# Designing a minibinder for a GspE N-terminal domain protein

The target is the type II secretion system protein GspE N-terminal domain-containing protein from unclassified Planctomycetota.

Target sequence: MANIQRMTPKRLGEIFTHSGLITNEQLEEALADQKKTGKHLGELLVERGYVTERDVAEAIATQFSLPYLSPAQYFSPGEVAKSVPVEVMRTHHLVPIDKLGKILMVVIAGPVDSEVLEQIEADTKTTLQIYVGTISDVNEAIDKLSETARRQKDKTSSE

Starting binder sequence: SLYDSLSYSDQRIYTAFEGTAMKYRERPTKVREDQLFFLYDLAKDPRLKKRIQEFINKYVYSQ

The two are predicted to dock like this:
């Protein structure tokens, strides 16, 4: 029986150590930082200069056979502003970028457990299409969605 | 390319179609089949509709 592996920060780190981009010691330092700060492993590795944002996106895309999509070039914030809570986006480093009927398109910048993705599908009544983006592009898109949702709420409150 | 010549609205549909088509080739499911027909109906550009129809004919209707 095949073991089902979760997409976790440790698995992302193992991709980098196996490829030789970082050492085990560098990975352990970043994991310790993650526990102390709550920041995502990829962000911490980039902040320490061990890898680039492109390295993180490429590792995820390659390991999980996911396509790349830049939210800077393709983003329909009005269509998705209230689809996923912002706290879920920030916790899991993912951002919805478009919705077409029951298809919800999301971009990730770090590993996301399948259980989280399944819960998003259940809550939104959609099927996800997953893409990979850079940390900076995903963070900017999350910020833009947070502002768009606030603007839409203000509009309805003013009647 | 076809994508570059499409309206933005049809570019969104094209992108969703490519994702759905890839997953359908990996594992045909009723949900993914329904998504293909939905995207066909939603597409406006005849060239995009043709591309989606060709996929449906080749992978959904072939027995």
């Amino acid at each position: 029986m095949a073991n089902i592996q979760r997409m976790t920060p440790k698995r992302l780190g193992e991709i980098f150590t196996h490829s030789g981009l970082i050492t085990n010691e560098q990975l352990e330092e970043a994991l310790a930082d993650q526990k102390k700060t709550g920041k995502h492993l990829g962000e911490l590795l980039v902040e320490r200069g061990y890898v680039t944002e492109r390295d993180v996106a490429e590792a995820i895309a390659t390991q999980f056979s996911l396509p790349y999509l830049s939210p800077a070039q393709y983003f329909s914030p009005g269509e998705v502003a209230k689809s996923v809570p912002v706290e879920v986006m920030r916790t899991h480093h993912l951002v919805p970028i478009d919705k077409l009927g029951k298809i919800l398109m999301v971009v990730i910048a770090g590993p996301v457990d399948s259980e989280v993705l399944e819960q998003i599908e259940a809550d939104t009544k959609t099927t996800l299409q997953i893409y990979v983006g850079t940390i900076s592009d995903v963070n900017e898109a999350i910020d833009k969605l947070s502002e768009t949702a606030r603007r839409q709420k203000d509009k309805t409150s003013s009647e | 390319s076809l994508y570059d010549s499409l309206s933005y609205s049809d570019q969104r549909i094209y992108t969703a179609f490519e994702g759905t088509a890839m997953k359908y080739r990996e594992r045909p499911t009723k949900v993914r089949e329904d998504q293909l027909f939905f995207l066909y109906d939603l597409a406006k550009d005849p060239r995009l509709k043709k591309r989606i129809q060709e996929f449906i004919n080749k992978y959904v209707y072939s027995q």

All structures and effects on binding here are computed predictions, presumably reasonable guesses but not measurements.

## 1. Position 8

Problem: What happens on changing the binder's tyrosine 8 to proline, in helix 1?

Solution: Predicted affinity is lower, so the starting design remains the parent sequence. Tyr8 hydrogen-bonds to target Ser76, whereas the mutant cannot be placed reliably. Proline cannot make that bond and may also disturb the helix.

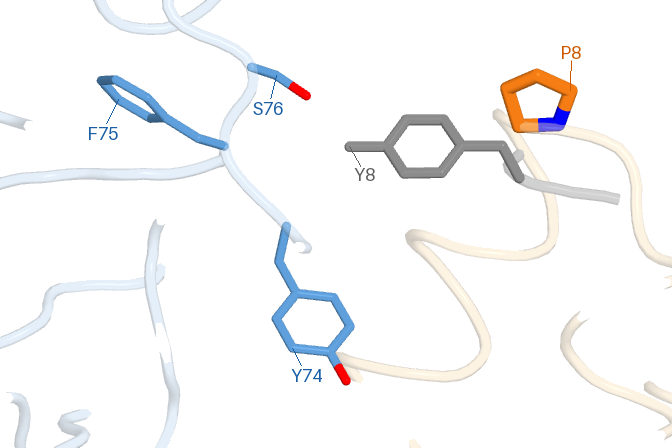
Binder tyrosine 8 (gray) to proline (orange), with target Tyr74, Phe75 and Ser76 in blue. Dashes in these pictures mark polar contacts in a single prediction; the text counts only contacts that most of the models share.

## 2. Positions 19 and 38

Problem: What follows from changing glycine 19 to alanine in helix 1 and phenylalanine 38 to glutamate in helix 2?

Solution: The pair is predicted to strengthen binding, and this mutant becomes the parent sequence. Gly19 only grazes target Gln129, while Ala19 rests against target Tyr131. Phe38 lies on target Leu100 and Gly101; Glu38 lies on Gly101 and Lys102 and hydrogen-bonds to the Lys102 backbone.

Elsewhere, binder Arg12 gains a salt bridge to target Glu79, binder Lys23 bonds to the target's Ser65 backbone, and binder Val31 meets target Thr127. Alanine may steady the helix and glutamate may suit the nearby lysine, but neither can be credited alone.

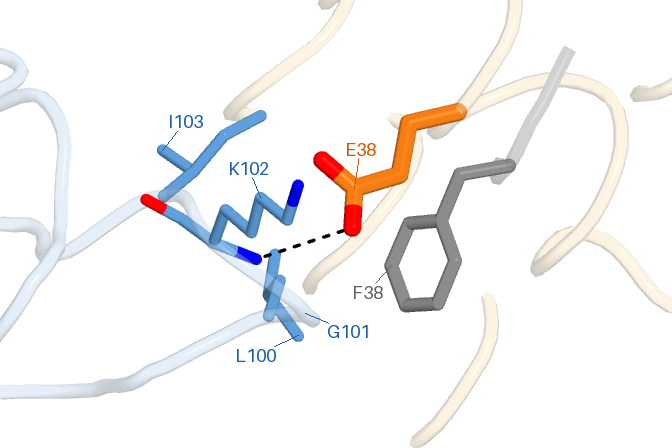
Phenylalanine 38 to glutamate, beside target Leu100, Gly101, Lys102 and Ile103.

## 3. Position 35

Problem: How does changing glutamine 35 to isoleucine, in helix 2, affect binding?

Solution: Predicted affinity is about the same, and the parent sequence stays. Both residues contact target Ile103, and isoleucine also meets Gln129. Other contacts shift, perhaps offsetting one another: binder Leu42 gains target Gly101, for example, while binder Thr15 loses target Tyr131.

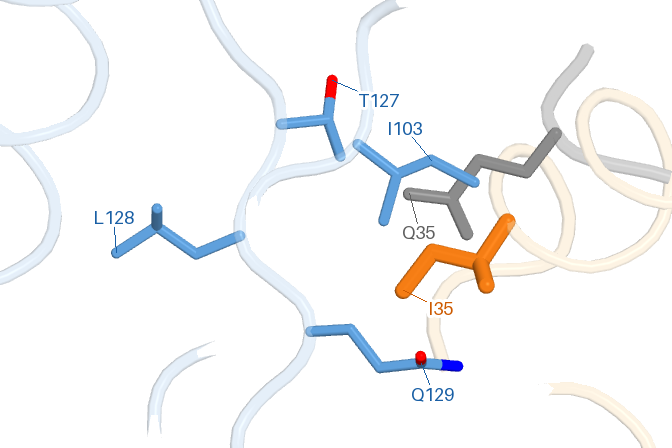
Glutamine 35 to isoleucine, near target Ile103, Thr127, Leu128 and Gln129.

## 4. Position 16

Problem: What does changing alanine 16 to arginine do in helix 1?

Solution: Predicted affinity is much lower, so alanine stays. The Ala16 backbone hydrogen-bonds to target Gln129, but no dependable bound arrangement emerges with arginine. Such a close backbone approach probably leaves little room for a long side chain.

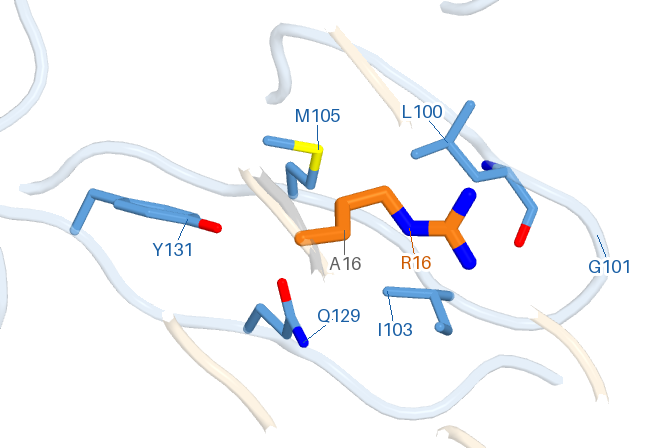
Alanine 16 to arginine, overlaid on the parent's pose near target Ile103, Met105, Gln129 and Tyr131.

## 5. Positions 23 and 38

Problem: What if lysine 23 to serine, in helix 1, accompanies glutamate 38 to leucine?

Solution: This mutant is predicted to weaken binding and is dropped. It removes the side chains that bond to the target backbone at Ser65 and Lys102, and its placement is uncertain. Either substitution, or both, could be responsible.

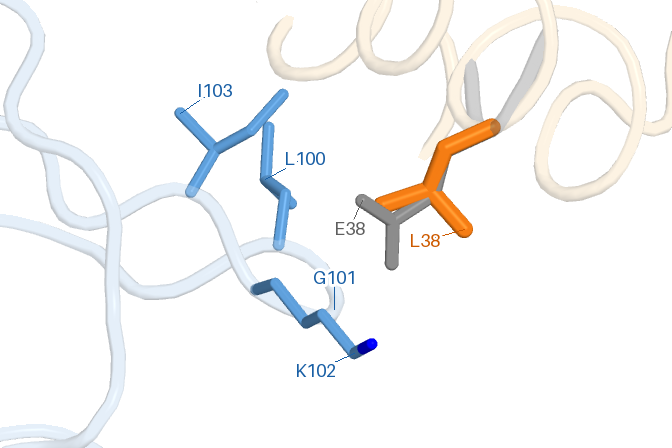
Glutamate 38 to leucine, overlaid on the parent's pose beside target Leu100 through Ile103.

## 6. Position 22

Problem: How does the binder respond to changing methionine 22 to tryptophan, in helix 1?

Solution: Predicted affinity is higher, and Trp22 joins the parent sequence. Methionine contacts target Pro67, while tryptophan covers Ser65, Leu66 and Pro67. Its broad ring plausibly buries more of this loop. Binder Gln35 also gains a hydrogen bond to target Thr127, although binder Arg12 loses its bridge to target Glu79.

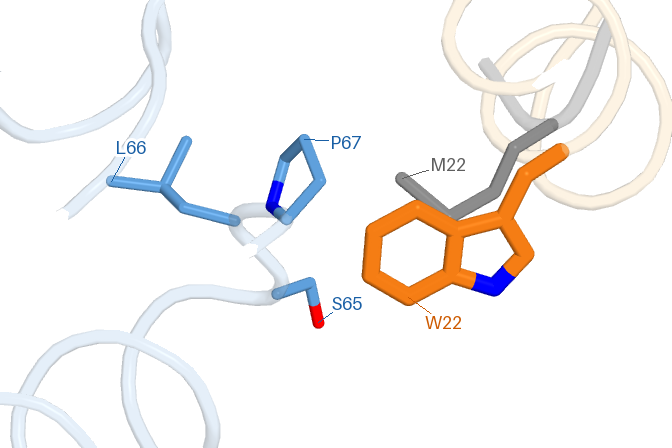
Methionine 22 to tryptophan, beside target Ser65, Leu66 and Pro67.

## 7. Position 15

Problem: What comes of changing threonine 15 to isoleucine, in helix 1?

Solution: The substitution is predicted to strengthen binding and is carried forward. Both residues sit against target Tyr74, whose aromatic ring may prefer the larger, fully nonpolar neighbor. Binder Gln35 also picks up a hydrogen bond to target Gln129.

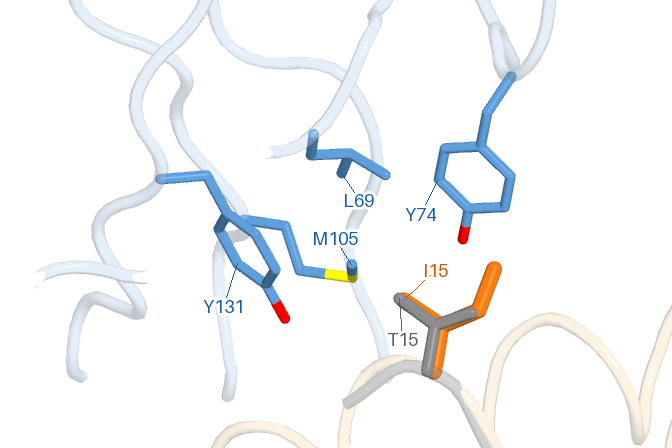
Threonine 15 to isoleucine, among target Leu69, Tyr74, Met105 and Tyr131.

## 8. Position 16

Problem: What is the effect of changing alanine 16 to isoleucine?

Solution: It is predicted to weaken binding greatly, so Ala16 and its backbone bond to target Gln129 remain. The mutant has no convincing fit. Since charged and nonpolar replacements fare alike, size is the likely obstacle.

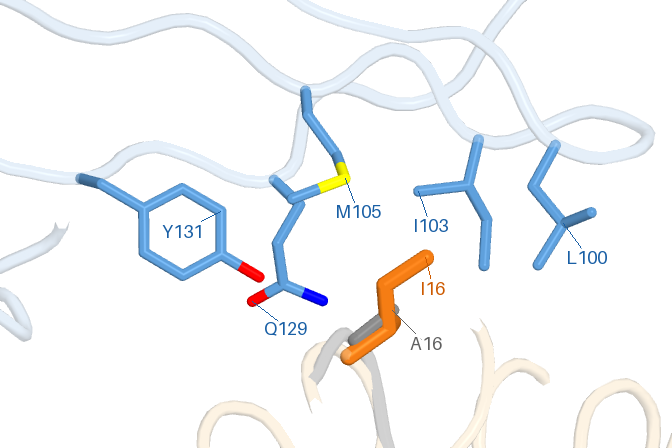
Alanine 16 to isoleucine, near target Ile103, Met105, Gln129 and Tyr131.

## 9. Position 38

Problem: What happens on changing glutamate 38 to arginine?

Solution: Predicted affinity is far lower, and the parent sequence stands. Glu38 fits against the target's Gly101 and Lys102 loop, whereas the mutant finds no reliable placement. Arginine's positive charge may be repelled by Lys102.

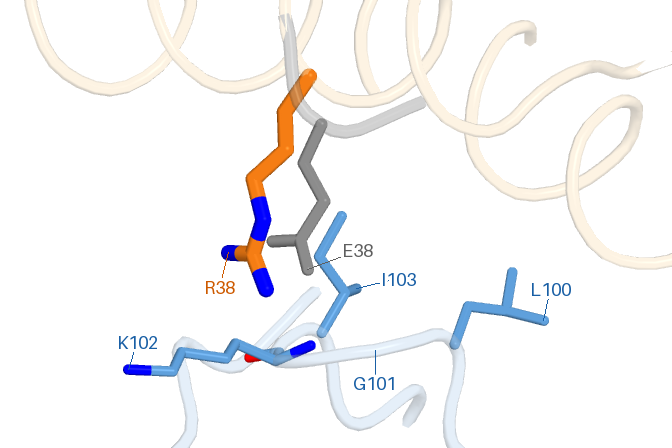
Glutamate 38 to arginine, beside target Gly101, Lys102 and Ile103.

## 10. Position 12

Problem: How does changing arginine 12 to lysine, in helix 1, play out?

Solution: The mutant has lower predicted affinity and is set aside. Both residues contact target Tyr74 and Leu100 and form a salt bridge with Asp98. Lysine even adds packing against Asp98 and a hydrogen bond to target Ser76, so the contacts do not explain the decline.

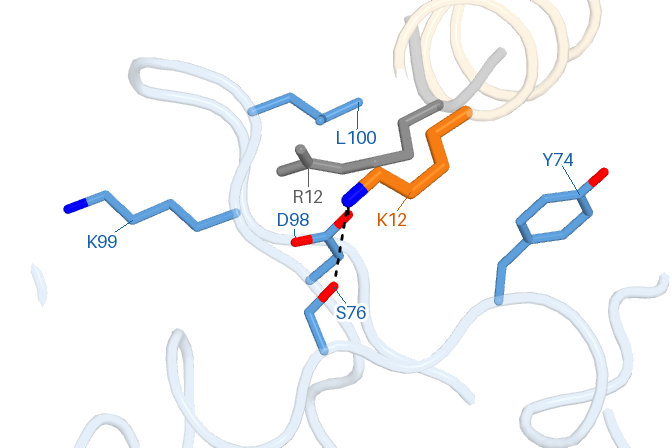
Arginine 12 to lysine, near target Tyr74, Ser76, Asp98 and Leu100.

## 11. Positions 22 and 31

Problem: What results from combining tryptophan 22 to methionine with valine 31 to glutamate, the latter in helix 2?

Solution: Together they are predicted to weaken binding sharply, and neither is kept. Met22 retains target Pro67 but gives up Ser65 and Leu66. Glu31 contacts target Thr127 as valine does, yet brings negative charge near target Glu121. Binder Gln35 also loses its bonds to target Thr127 and Gln129. Reduced loop coverage and repulsion may both contribute.

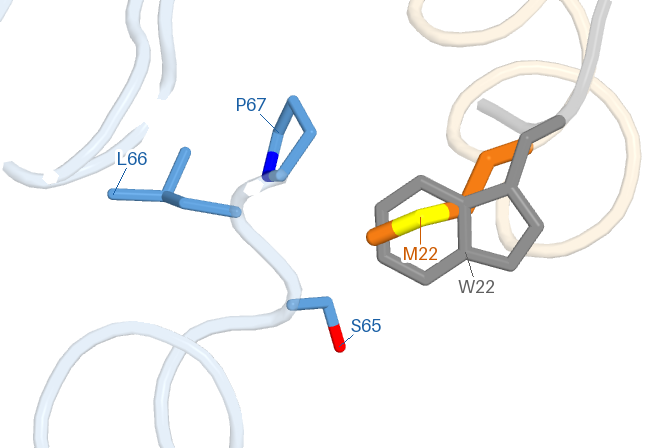
Tryptophan 22 to methionine, beside target Ser65, Leu66 and Pro67.

## 12. Position 38

Problem: What does changing glutamate 38 to isoleucine do?

Solution: Predicted affinity is essentially unchanged, and glutamate stays. Isoleucine keeps contact with target Lys102, trading Gly101 and the backbone bond for Ile103. Binder Gln35 gains contacts with target Thr127 and Leu128, while binder Val31 leaves Thr127. A negative charge therefore seems optional here.

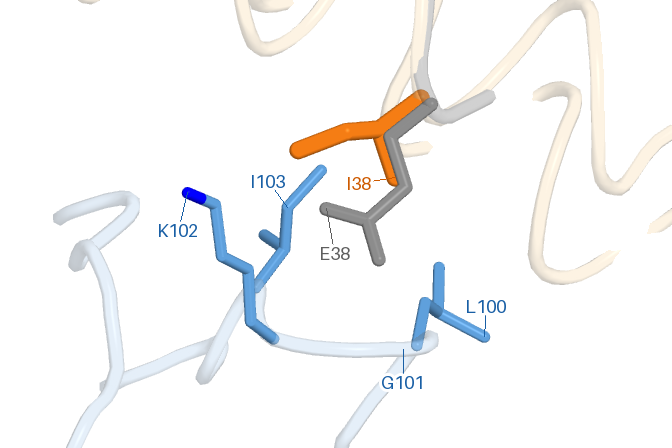
Glutamate 38 to isoleucine, beside target Gly101, Lys102 and Ile103.

## 13. Positions 12 and 32

Problem: What if arginine 12 to lysine is paired with a helix 2 substitution, arginine 32 to methionine?

Solution: Predicted binding holds roughly level, and the parent sequence is retained. Lys12 keeps the bridge to target Asp98 but lacks arginine's contacts with Tyr74 and Leu100. Arg32 has no consistent partner, and Met32 merely brushes target Ala2. Binder Gln35 gains a bond to the target's Leu128 backbone as binder Ala16 loses its bond to target Gln129. Met32 may offset the cost of lysine, though how is unclear.

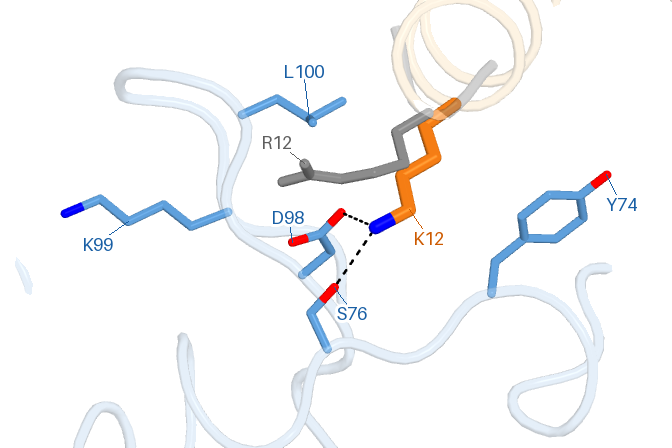
Arginine 12 to lysine, with target Tyr74, Asp98 and Leu100.

## 14. Positions 22 and 34

Problem: How does tryptophan 22 to arginine fare alongside aspartate 34 to lysine, a helix 2 substitution?

Solution: Predicted affinity is lower, so neither is adopted. Arg22 only skims Pro67 on the target loop that tryptophan covers, and binder Glu26 loses its hydrogen bond to target Ser65. Neither residue at position 34 steadily meets the target, which suggests, without proving, that the cost lies at position 22.

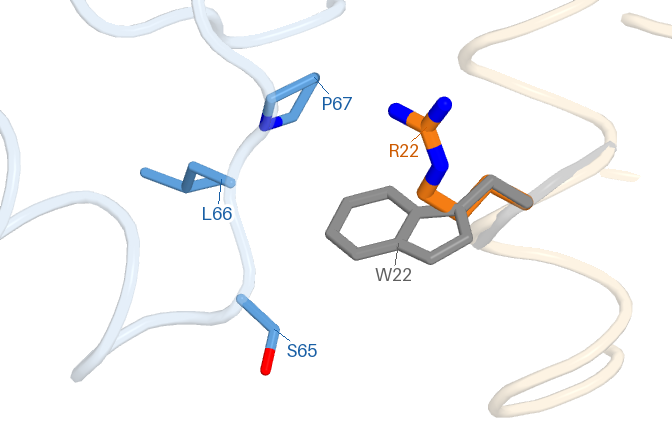
Tryptophan 22 to arginine, beside target Ser65, Leu66 and Pro67.

## 15. Position 13

Problem: What follows from changing isoleucine 13 to glutamine, in helix 1?

Solution: This is predicted to weaken binding, and isoleucine stays. Both residues only graze target Leu100, so the contacts offer no explanation.

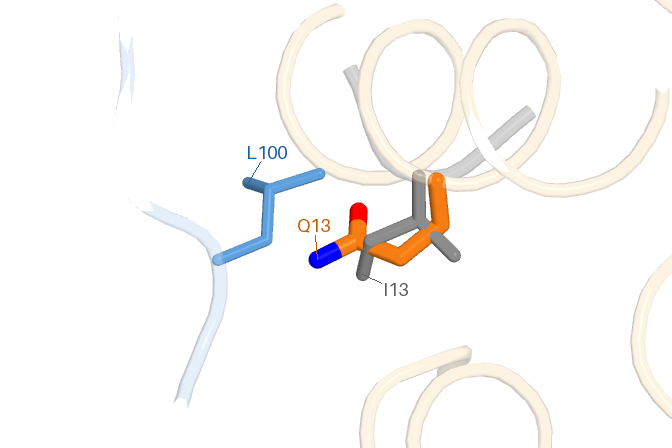
Isoleucine 13 to glutamine, near target Leu100.

## 16. Position 35

Problem: What is the effect of changing glutamine 35 to asparagine?

Solution: Predicted affinity is lower, leaving Gln35 in place. Asparagine keeps the contact with target Ile103 and the hydrogen bond to Thr127 but loses the bond to Gln129. Binder Tyr8 newly meets target Tyr74. Since isoleucine here is tolerated and touches Gln129, reaching that residue may matter more than bonding to it.

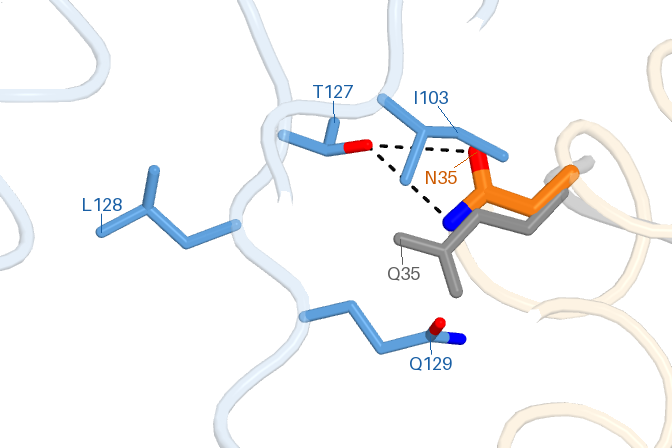
Glutamine 35 to asparagine, near target Ile103, Thr127 and Gln129.

## 17. Position 20

Problem: What happens on changing threonine 20 to alanine, in helix 1?

Solution: Predicted affinity is higher, and this mutant becomes the parent sequence. Thr20 hydrogen-bonds to target Gln129, which alanine scarcely reaches, while binder Gln35 gains a bond to the target's Leu128 backbone. Alanine's preference for helices, or a subtle repositioning, may outweigh the lost bond.

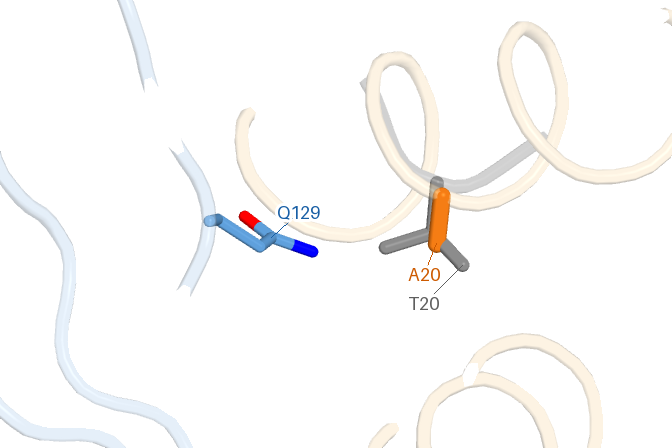
Threonine 20 to alanine, beside target Gln129.

## 18. Position 23

Problem: How does changing lysine 23 to glutamine affect binding?

Solution: Little change is predicted, and lysine stays. Its bond to the target's Ser65 backbone gives way to glancing contacts with Ser65, Leu66, Pro67 and Ile130, and binder Gln35 loses its bond to target Gln129. The lysine's bond appears dispensable.

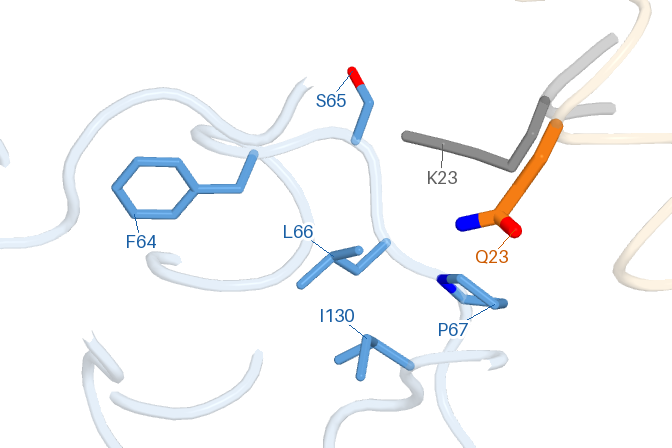
Lysine 23 to glutamine, near target Ser65, Leu66, Pro67 and Ile130.

## 19. Position 38

Problem: With Ala20 now present, what does changing glutamate 38 to arginine do?

Solution: Predicted affinity is again far lower, and glutamate remains. Its contacts with target Gly101 and Lys102 give way to an uncertain complex. With isoleucine tolerated here, arginine's charge or length is a likelier cause than the missing backbone bond.

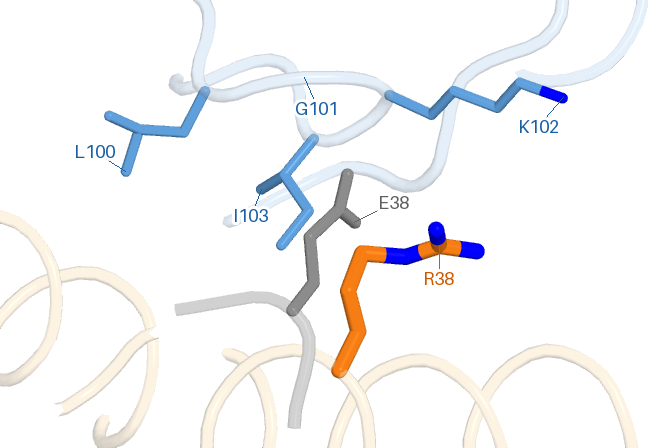
Glutamate 38 to arginine, with target Leu100 through Ile103.

## What this target wants

The best design has much higher predicted affinity than the start and a confidently modelled interface. It carries threonine 15 to isoleucine, glycine 19 to alanine, threonine 20 to alanine, methionine 22 to tryptophan and phenylalanine 38 to glutamate.

Final binder sequence: SLYDSLSYSDQRIYIAFEAAAWKYRERPTKVREDQLFELYDLAKDPRLKKRIQEFINKYVYSQ

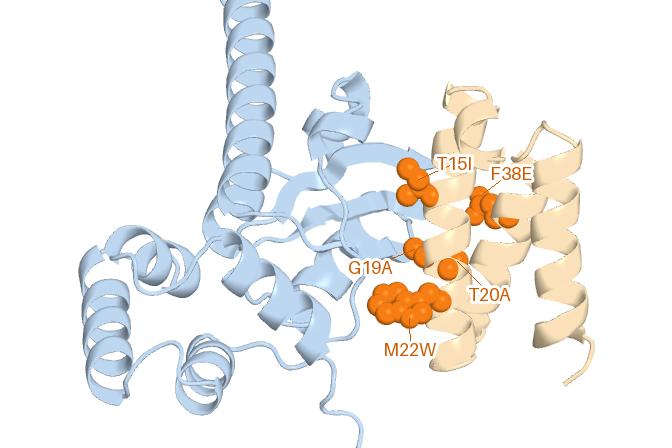
The final complex, with the target pale blue, the binder pale orange and side chains that differ from the start as orange spheres.

On binder helix 1, the predictions favor nonpolar packing: Ile15 against target Tyr74 and Tyr131, Ala19 against Tyr131, and the broad ring of Trp22 across the target loop from Ser65 to Pro67. They also favor arginine at position 12, bridging to target Asp98, small alanines at 16 and 20 near target Gln129, and isoleucine over glutamine at 13.

On helix 2, they favor a residue at position 35 that reaches both target Ile103 and Gln129, as glutamine does while also bonding to Thr127 and Leu128. Position 38 accepts glutamate or isoleucine beside target Lys102. Binder Val31, Leu39 and Leu42 add nonpolar contacts with target Thr127, Ile103 and Leu100, respectively.

The predictions most clearly disfavor bulk at binder position 16 and arginine at 38. They also argue against proline at 8, asparagine at 35, reduced loop coverage at 22 and, less certainly, a negative charge at 31 near target Glu121.